Biochemist: This site on a nuclear transport factor 2 family protein from Kribbella mixes greasy and aromatic side chains with polar groups. How does a nanobody cover the former without leaving the latter short of hydrogen-bond partners?

The target sequence is: MTATETLLELEDQLWRANREGDGSFYAHWLREDALAVSKYGIIDKAAAVPGIQANHSPYLRTPRTDEKVIIVDENTAVITYRVEVTVLLDGQEAQFPSYASTVWNNTSGDWRVVFHQQTAL

The starting nanobody (VHH) is: QVQLVESGGGLVQPGGSLRLSCAASGFDFSVFRMNWVRQPPGKGLEWVSGISYDGSAKVYADSVEGRFTIIRDNDKKMVYLQMTSLKTEDTAVYYCAKDNSNFLSPEFLILSHEGQGTQVTVSS

Predicted starting complex, target first:
Amino acid sequence: MTATETLLELEDQLWRANREGDGSFYAHWLREDALAVSKYGIIDKAAAVPGIQANHSPYLRTPRTDEKVIIVDENTAVITYRVEVTVLLDGQEAQFPSYASTVWNNTSGDWRVVFHQQTAL
Amino acid sequence: QVQLVESGGGLVQPGGSLRLSCAASGFDFSVFRMNWVRQPPGKGLEWVSGISYDGSAKVYADSVEGRFTIIRDNDKKMVYLQMTSLKTEDTAVYYCAKDNSNFLSPEFLILSHEGQGTQVTVSS
Repeated sequence: MTATETLLELEDQLWRANREGDGSFYAHWLREDALAVSKYGIIDKAAAVPGIQANHSPYLRTPRTDEKVIIVDENTAVITYRVEVTVLLDGQEAQFPSYASTVWNNTSGDWRVVFHQQTAL
Repeated sequence: QVQLVESGGGLVQPGGSLRLSCAASGFDFSVFRMNWVRQPPGKGLEWVSGISYDGSAKVYADSVEGRFTIIRDNDKKMVYLQMTSLKTEDTAVYYCAKDNSNFLSPEFLILSHEGQGTQVTVSS
């Protein structure tokens, strides 16, 4: 598999783990210093793992489109895409589209997420 | 079941101070960001402030930065909003809210609004 194919598969597994509440996947595939950043604050790894485990119901569907992989060098890549998150809120579906960026790095030997950010549409 | 109970509102004059409290129960409080939002008369909800799970990161809307301080106590499952230099435009019902954003949805302020809020009225 190419690095591009591997990273797209790993990104897909991040979203699967989000929908399924699989905090163990995040415990392994987030680097220890990984951050997700927004205008509402920062989520670090210590919050991310239990937050994913506690968030079982709200994330029904997370289709991605317009995926691009930017190979920065042999150790670092950026994945970008459009994603539409569907959540269940009080028995009703709500949809939240965004553009997303995830930075992956492998200096520890394996690809791990170091950064994630979205821009709400 | 998530429960959030706000208190501490009241009538104050411009320049005054209030401290709002929020008692949380029914969820694993210490792993979620918490927020304050407000609803001014005749307007929709507006975000006021947020605090990270461990209290290490605090963020504020431009309109309140420098005047309001968000605080949490994970042992007591409490969130506070210390308000100073209050203005008439701060008049609103204030709600504390559990943040449903996660690592892959950090831009989405998905708030579970469960309380009845607490009224803050700033007038001469």

Structural biologist: We can compare variants step by step, each against the parent sequence, meaning the best design so far. All structures and binding outcomes here are computed, not measured. Numbering runs sequentially along each chain, without an antibody scheme.

Biochemist: What happens with p.Asn102Phe, in the binder's CDR3 loop?

Structural biologist: It is predicted to destabilize the complex. Asn102 hydrogen-bonds to target Asn18 and Tyr59, whereas phenylalanine only rests against target Gly51, Ile52 and Asn55. The ring probably fails to make up for the amide it displaces, so asparagine stays.

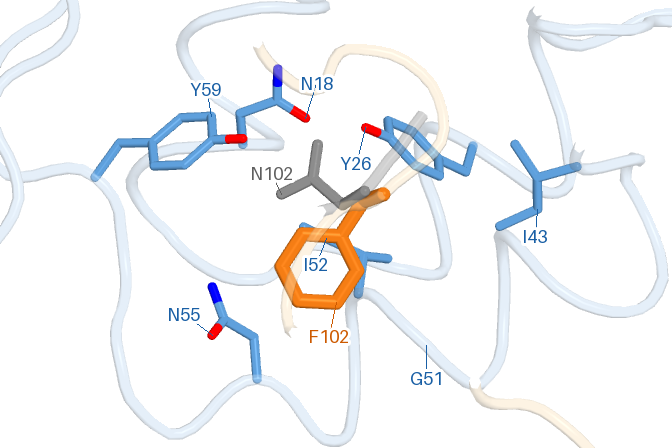
Binder edit p.Asn102Phe near target Asn18, Ile52 and Tyr59, with the old side chain gray, the new one orange and target residues blue. The close-ups each come from a single predicted structure, whose polar contacts are dashed; the discussion ignores those that don't recur across predictions.

Biochemist: And p.Arg33Leu?

Structural biologist: It scores below the parent sequence. Arg33 lies against target Tyr40 and Ile43 and hydrogen-bonds to the Tyr40 backbone. Leucine, with no side-chain donor, keeps only the Tyr40 packing, and binder Tyr53 also loses target Asp44.

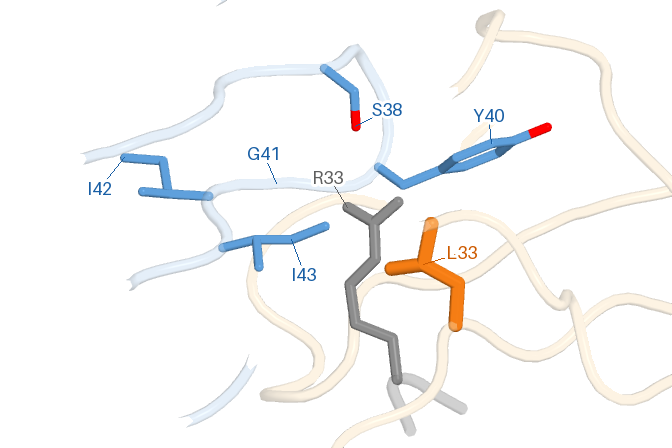
Edit p.Arg33Leu beside target Tyr40 and Ile43.

Biochemist: What about p.Asn102Val with p.Ile110Tyr?

Structural biologist: That is a far poorer predicted binder. In the parent sequence, Asn102 makes its polar bonds and Ile110 touches target Phe96. The variant cannot be placed reliably on the target, so contacts cannot explain the result or assign blame.

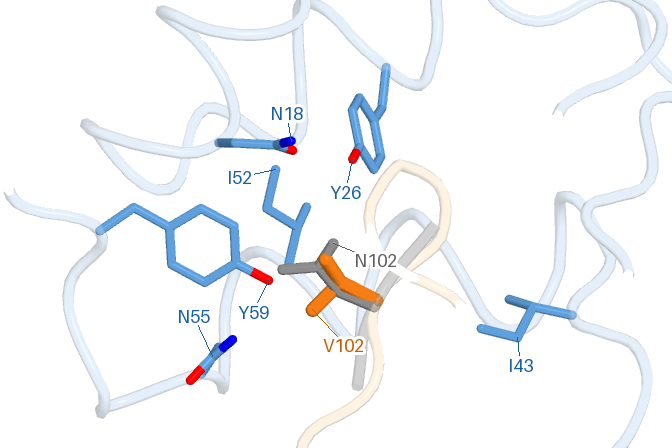
Edit p.Asn102Val with target Asn18, Ile52 and Tyr59.

Biochemist: How does p.Pro106Ala fare?

Structural biologist: It is predicted to stabilize the complex and is carried forward. Proline sits against target strand residues Ala36, His116 and Gln118. Alanine meets target Ile43 instead, preserving the backbone hydrogen bond to target Ser38. Binder Asn100 gains a backbone bond to target Tyr59, and binder Glu107 bonds to the backbone of target Lys39. Removing proline's ring may let the loop settle more comfortably.

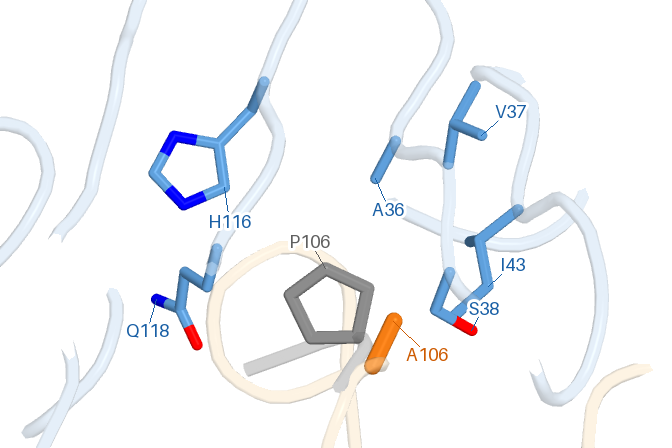
Edit p.Pro106Ala among target Ala36, Ser38 and Ile43.

Biochemist: What do p.Val31Trp and p.Ile110Val do together?

Structural biologist: They are predicted to be strongly deleterious. Tryptophan touches target Pro50, as valine does. Shortening binder Ile110 gives up a hydrophobic patch of target Val87, Leu89 and Phe96, leaving a glancing contact with target Ser57. Binder Asn100 and Asn102 also lose their bonds to target Tyr59. The vacated patch is a plausible cause, but neither edit is isolated.

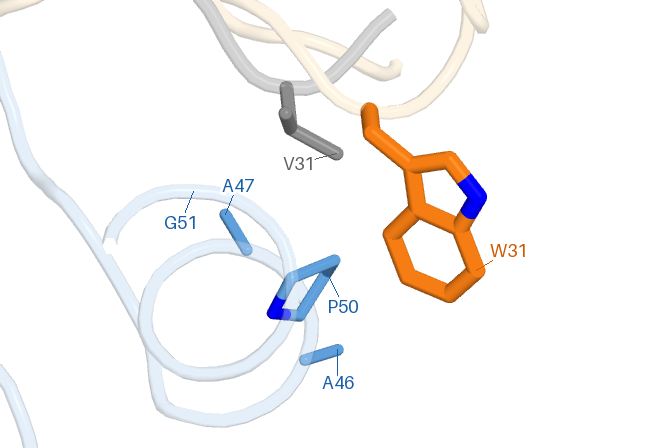
Edit p.Val31Trp near target Ala47 and Pro50.

Biochemist: And the step with p.Leu109Pro?

Structural biologist: It scores far below the parent sequence. Either residue contacts target Tyr40, but with proline, binder Asn100 and Asn102 lose their hydrogen bonds to target Tyr59. Proline restricts the backbone and lacks an amide hydrogen, so it may distort the loop at a distance.

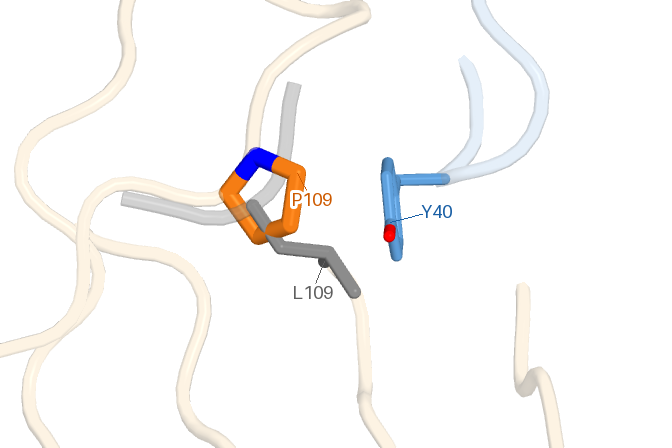
Edit p.Leu109Pro beside target Tyr40.

Biochemist: What does p.Asn100Asp give?

Structural biologist: A better predicted binder, which becomes the parent sequence. Asp100 keeps the backbone bond to target Tyr59, adds another to target Asn55, and hydrogen-bonds to target Ser57, nestling against Asn55 and Ser57 too. A closer fit to this polar target loop probably accounts for the gain.

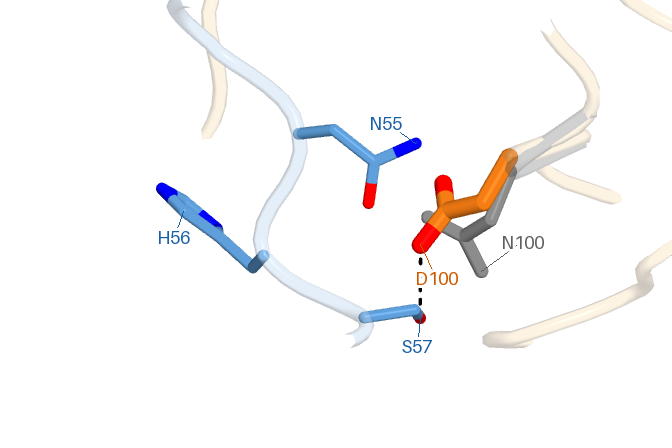
Edit p.Asn100Asp with target Asn55, His56 and Ser57.

Biochemist: How about p.Phe108Glu?

Structural biologist: It is predicted to destabilize the complex greatly. Phe108 covers target strand residues Phe96, Ser98 and Ala120, while glutamate merely grazes target Tyr40. Binder Asp100 loses its backbone bonds as well. A carboxylate is costly to strip of water and seems ill suited to this largely nonpolar surface.

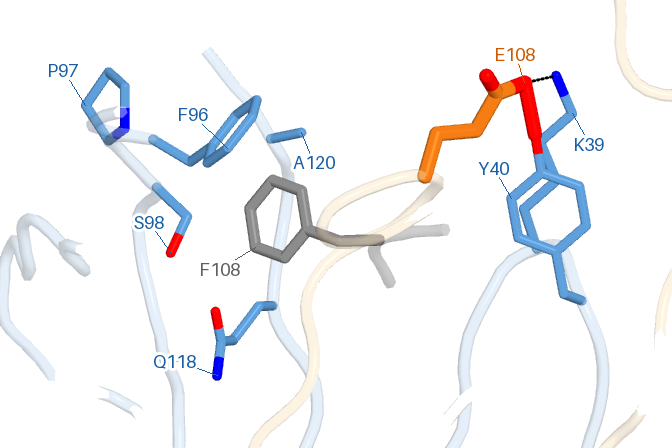
Edit p.Phe108Glu near target Tyr40, Phe96 and Ala120.

Biochemist: And p.Asp54Asn?

Structural biologist: It is predicted to be neutral and is not kept. Neither side chain has a lasting contact with the target, which may be why removing this charge matters little.

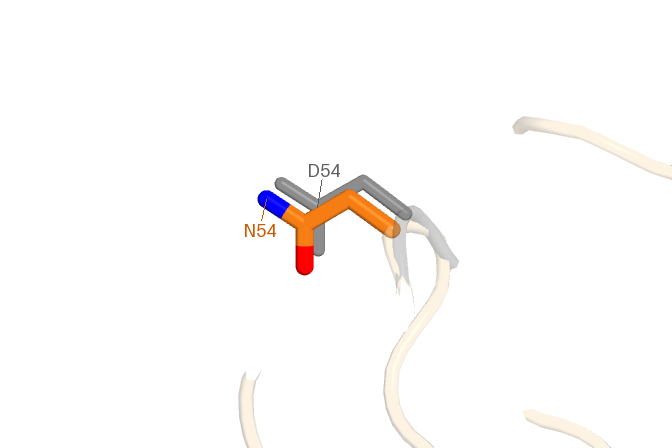
Edit p.Asp54Asn, with no target residue close enough to draw.

Biochemist: What follows from p.Ser101Asp?

Structural biologist: It is predicted to be highly deleterious. Serine only brushes target Ile43 and Tyr59, whereas aspartate presses against target Ile43 and Ala47, whose side chains cannot satisfy a charge. Binder Asp100 trades its bonds to target Asn55 and Ser57 for one to the His56 backbone, suggesting that the loop is pushed out of place.

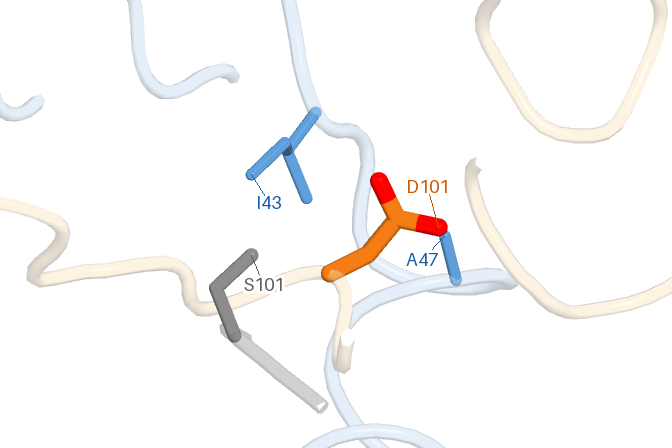
Edit p.Ser101Asp near target Ile43 and Ala47, with the old binder laid onto the new pose.

Biochemist: What about p.Phe103Met plus p.Ser105His?

Structural biologist: The pair scores far below the parent sequence. Phe103 fills a mostly hydrophobic target pocket that includes Tyr26, Leu30, Ala36, Val113 and His116, while methionine only skims target Ile43 and Ile52. Binder position 105 abandons its hydrogen bond to target Tyr59 and, as histidine, meets target Leu14, Trp15 and His116. The loop appears to rearrange, and either edit could be responsible.

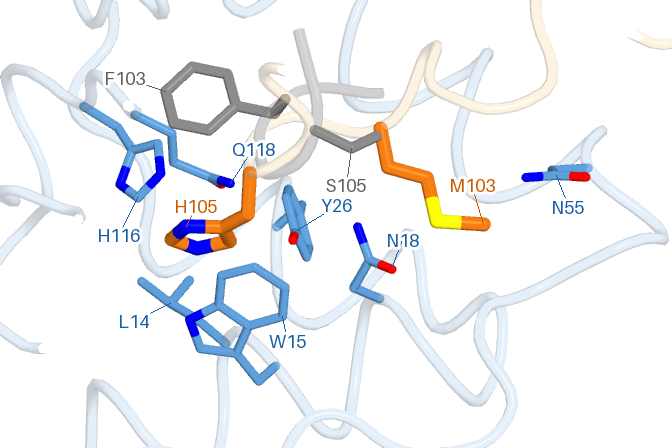
Edits p.Phe103Met and p.Ser105His among target Trp15, Tyr26 and His116.

Biochemist: And p.Tyr53His with p.Asp100Asn?

Structural biologist: That is a poorer predicted binder. His53 exchanges tyrosine's packing against target Ala46 and Ala47 for a hydrogen bond to target Asp44. Asn100 holds target Ser57 but lacks the backbone bonds to target Asn55 and Tyr59. This agrees with the earlier preference for aspartate over asparagine, though histidine's share is unknown.

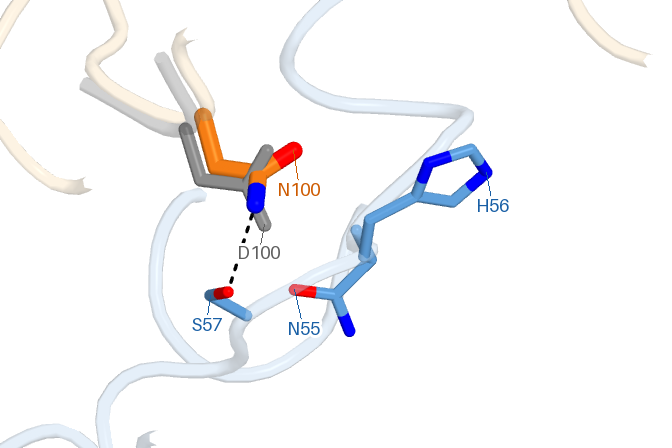
Edit p.Asp100Asn beside target Asn55 and Ser57.

Biochemist: How does p.Leu109Pro behave now that the binder has Asp100?

Structural biologist: It is again predicted to be strongly destabilizing. Contact with target Tyr40 survives, but binder Asp100 lets go of target Asn55, and binder Ala106 of target Ile43. In both backgrounds the losses lie elsewhere in the loop, pointing to backbone shape.

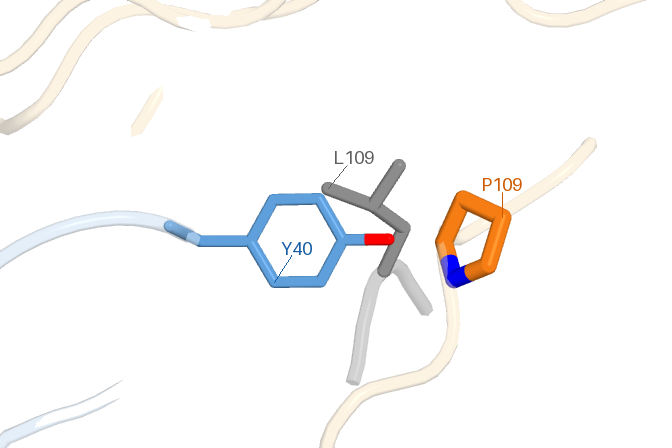
Edit p.Leu109Pro next to target Tyr40.

Biochemist: What about p.Asp28Pro with p.Leu111Phe?

Structural biologist: Together they are predicted to be beneficial, and both enter the parent sequence. Asp28 has no persistent partner, whereas proline rests on target Ala54. Nearby, binder Val31 gains target Ala47 and binder Phe32 gains target Gly51, although some CDR3 packing is lost. Binder position 111 hardly reaches target Leu89 either way. Snugger packing along the target helix may explain the gain, but neither edit can take sole credit.

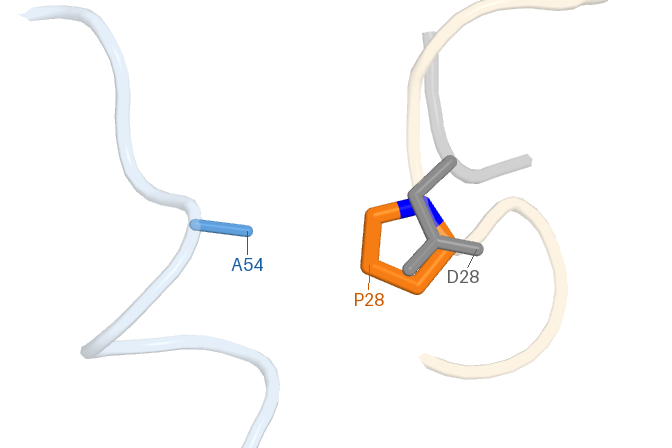
Edit p.Asp28Pro beside target Ala54.

Biochemist: How do p.Lys98Ser and p.Asp100Phe fare?

Structural biologist: They make a much poorer predicted binder. Serine loses the hydrogen bond from binder Lys98 to target His56. Phe100 lies against target Gly51, Ile52 and Asn55 without any of aspartate's hydrogen bonds. The combined loss of polar links to this target loop is a likely cause.

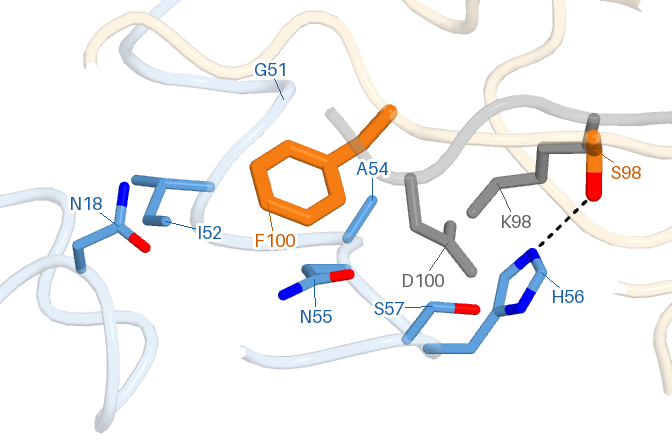
Edits p.Asp100Phe and p.Lys98Ser near target Ile52, Asn55 and His56.

Biochemist: And p.Glu107Ser with p.Ser112Asn?

Structural biologist: This step scores about level with the parent sequence, which stays. Glu107 touches target Ser38, Lys39, Gln118 and Ala120, while serine concentrates on hydrogen bonding and packing with Gln118. Binder position 112 goes from grazing target Asp90 to resting on target Leu89. These gains may offset the losses, which include binder Asp100's hold on target Asn55.

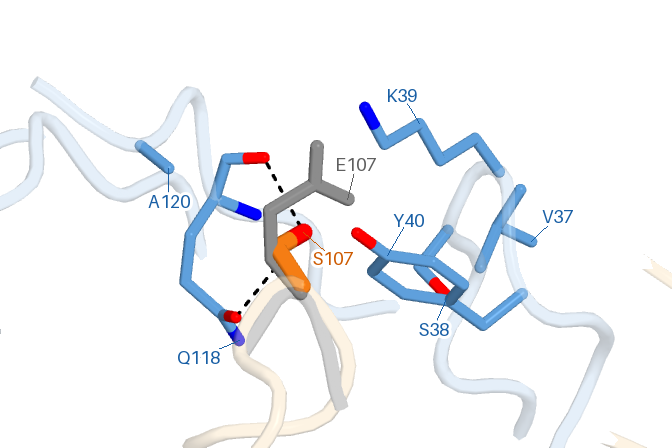
Edit p.Glu107Ser among target Lys39, Gln118 and Ala120.

Biochemist: What does p.Arg33Leu do in this background?

Structural biologist: It is predicted to be severely deleterious. Here arginine simply leans on target Tyr40, and leucine makes only faint contact with target Tyr40 and Ile43. Binder Asp100 also loses its backbone bonds. Arginine is thus favored even without its earlier hydrogen bond, perhaps because its reach helps seat the binder.

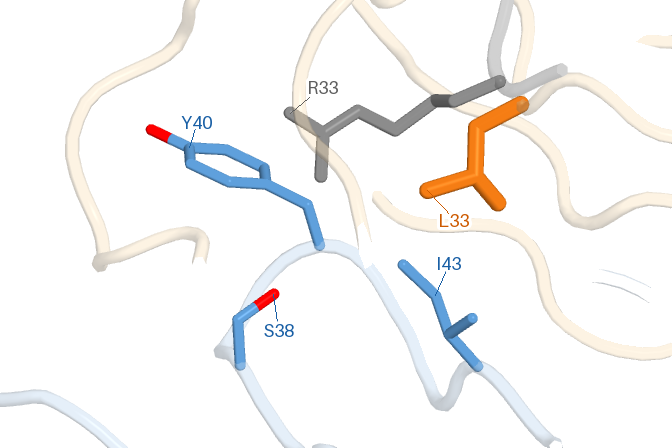
Edit p.Arg33Leu with target Ser38, Tyr40 and Ile43.

Biochemist: And p.Asp100Tyr?

Structural biologist: It is predicted to be neutral, so aspartate stays. Tyrosine gives up target Ser57 but keeps the backbone bonds to target Asn55 and Tyr59 and adds packing against target Pro58 and Leu89. Negative charge therefore seems dispensable here, and an aromatic ring is tolerable when the backbone stays engaged.

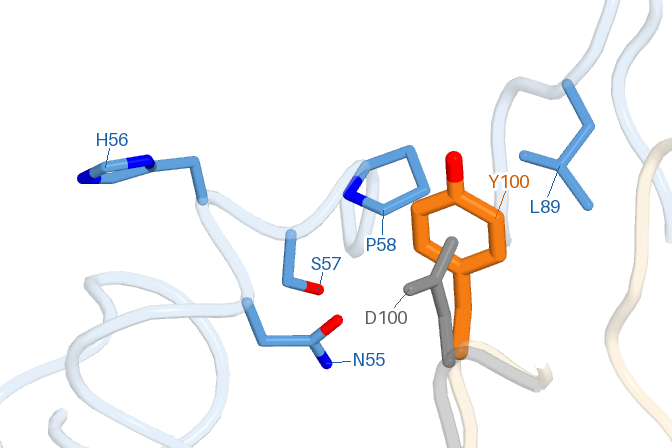
Edit p.Asp100Tyr near target Asn55, Pro58 and Leu89.

Biochemist: Which design comes out best overall?

Structural biologist: The one carrying p.Asp28Pro, p.Asn100Asp, p.Pro106Ala and p.Leu111Phe. It scores far above the start, and its interface is predicted with confidence.

Its sequence is: QVQLVESGGGLVQPGGSLRLSCAASGFPFSVFRMNWVRQPPGKGLEWVSGISYDGSAKVYADSVEGRFTIIRDNDKKMVYLQMTSLKTEDTAVYYCAKDDSNFLSAEFLIFSHEGQGTQVTVSS

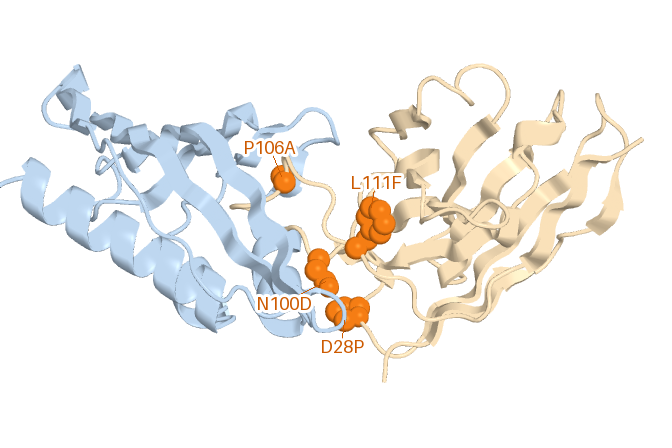
The whole final complex, with the target pale blue, the binder pale orange and side chains that differ from the start as orange spheres.

Biochemist: So what does this target want from a binder?

Structural biologist: The predictions favor a CDR3 that combines hydrophobic anchors with backbone hydrogen bonds. Binder Phe103 and Leu104 fill the pocket around target His116, while binder Phe108 and Ile110 cover the patch around target Phe96. Large nonpolar side chains appear to suit these positions, though only Phe108 is tested alone.

Along the target loop from Asn55 to Tyr59, the favored design makes hydrogen bonds through binder Lys98, Asp100 and Ser105, with tyrosine an equal alternative at 100. Elsewhere on the binder, the predictions prefer asparagine at 102, alanine over proline at 106, and Arg33 and Leu109 against target Tyr40. Binder Pro28 and Phe111 are favored as a pair.

They disfavor acidic side chains at binder positions 101 and 108, phenylalanine at 102, leucine at 33 and proline at 109. As that proline shows, an edit can keep its own contact and still cost the loop its hold elsewhere.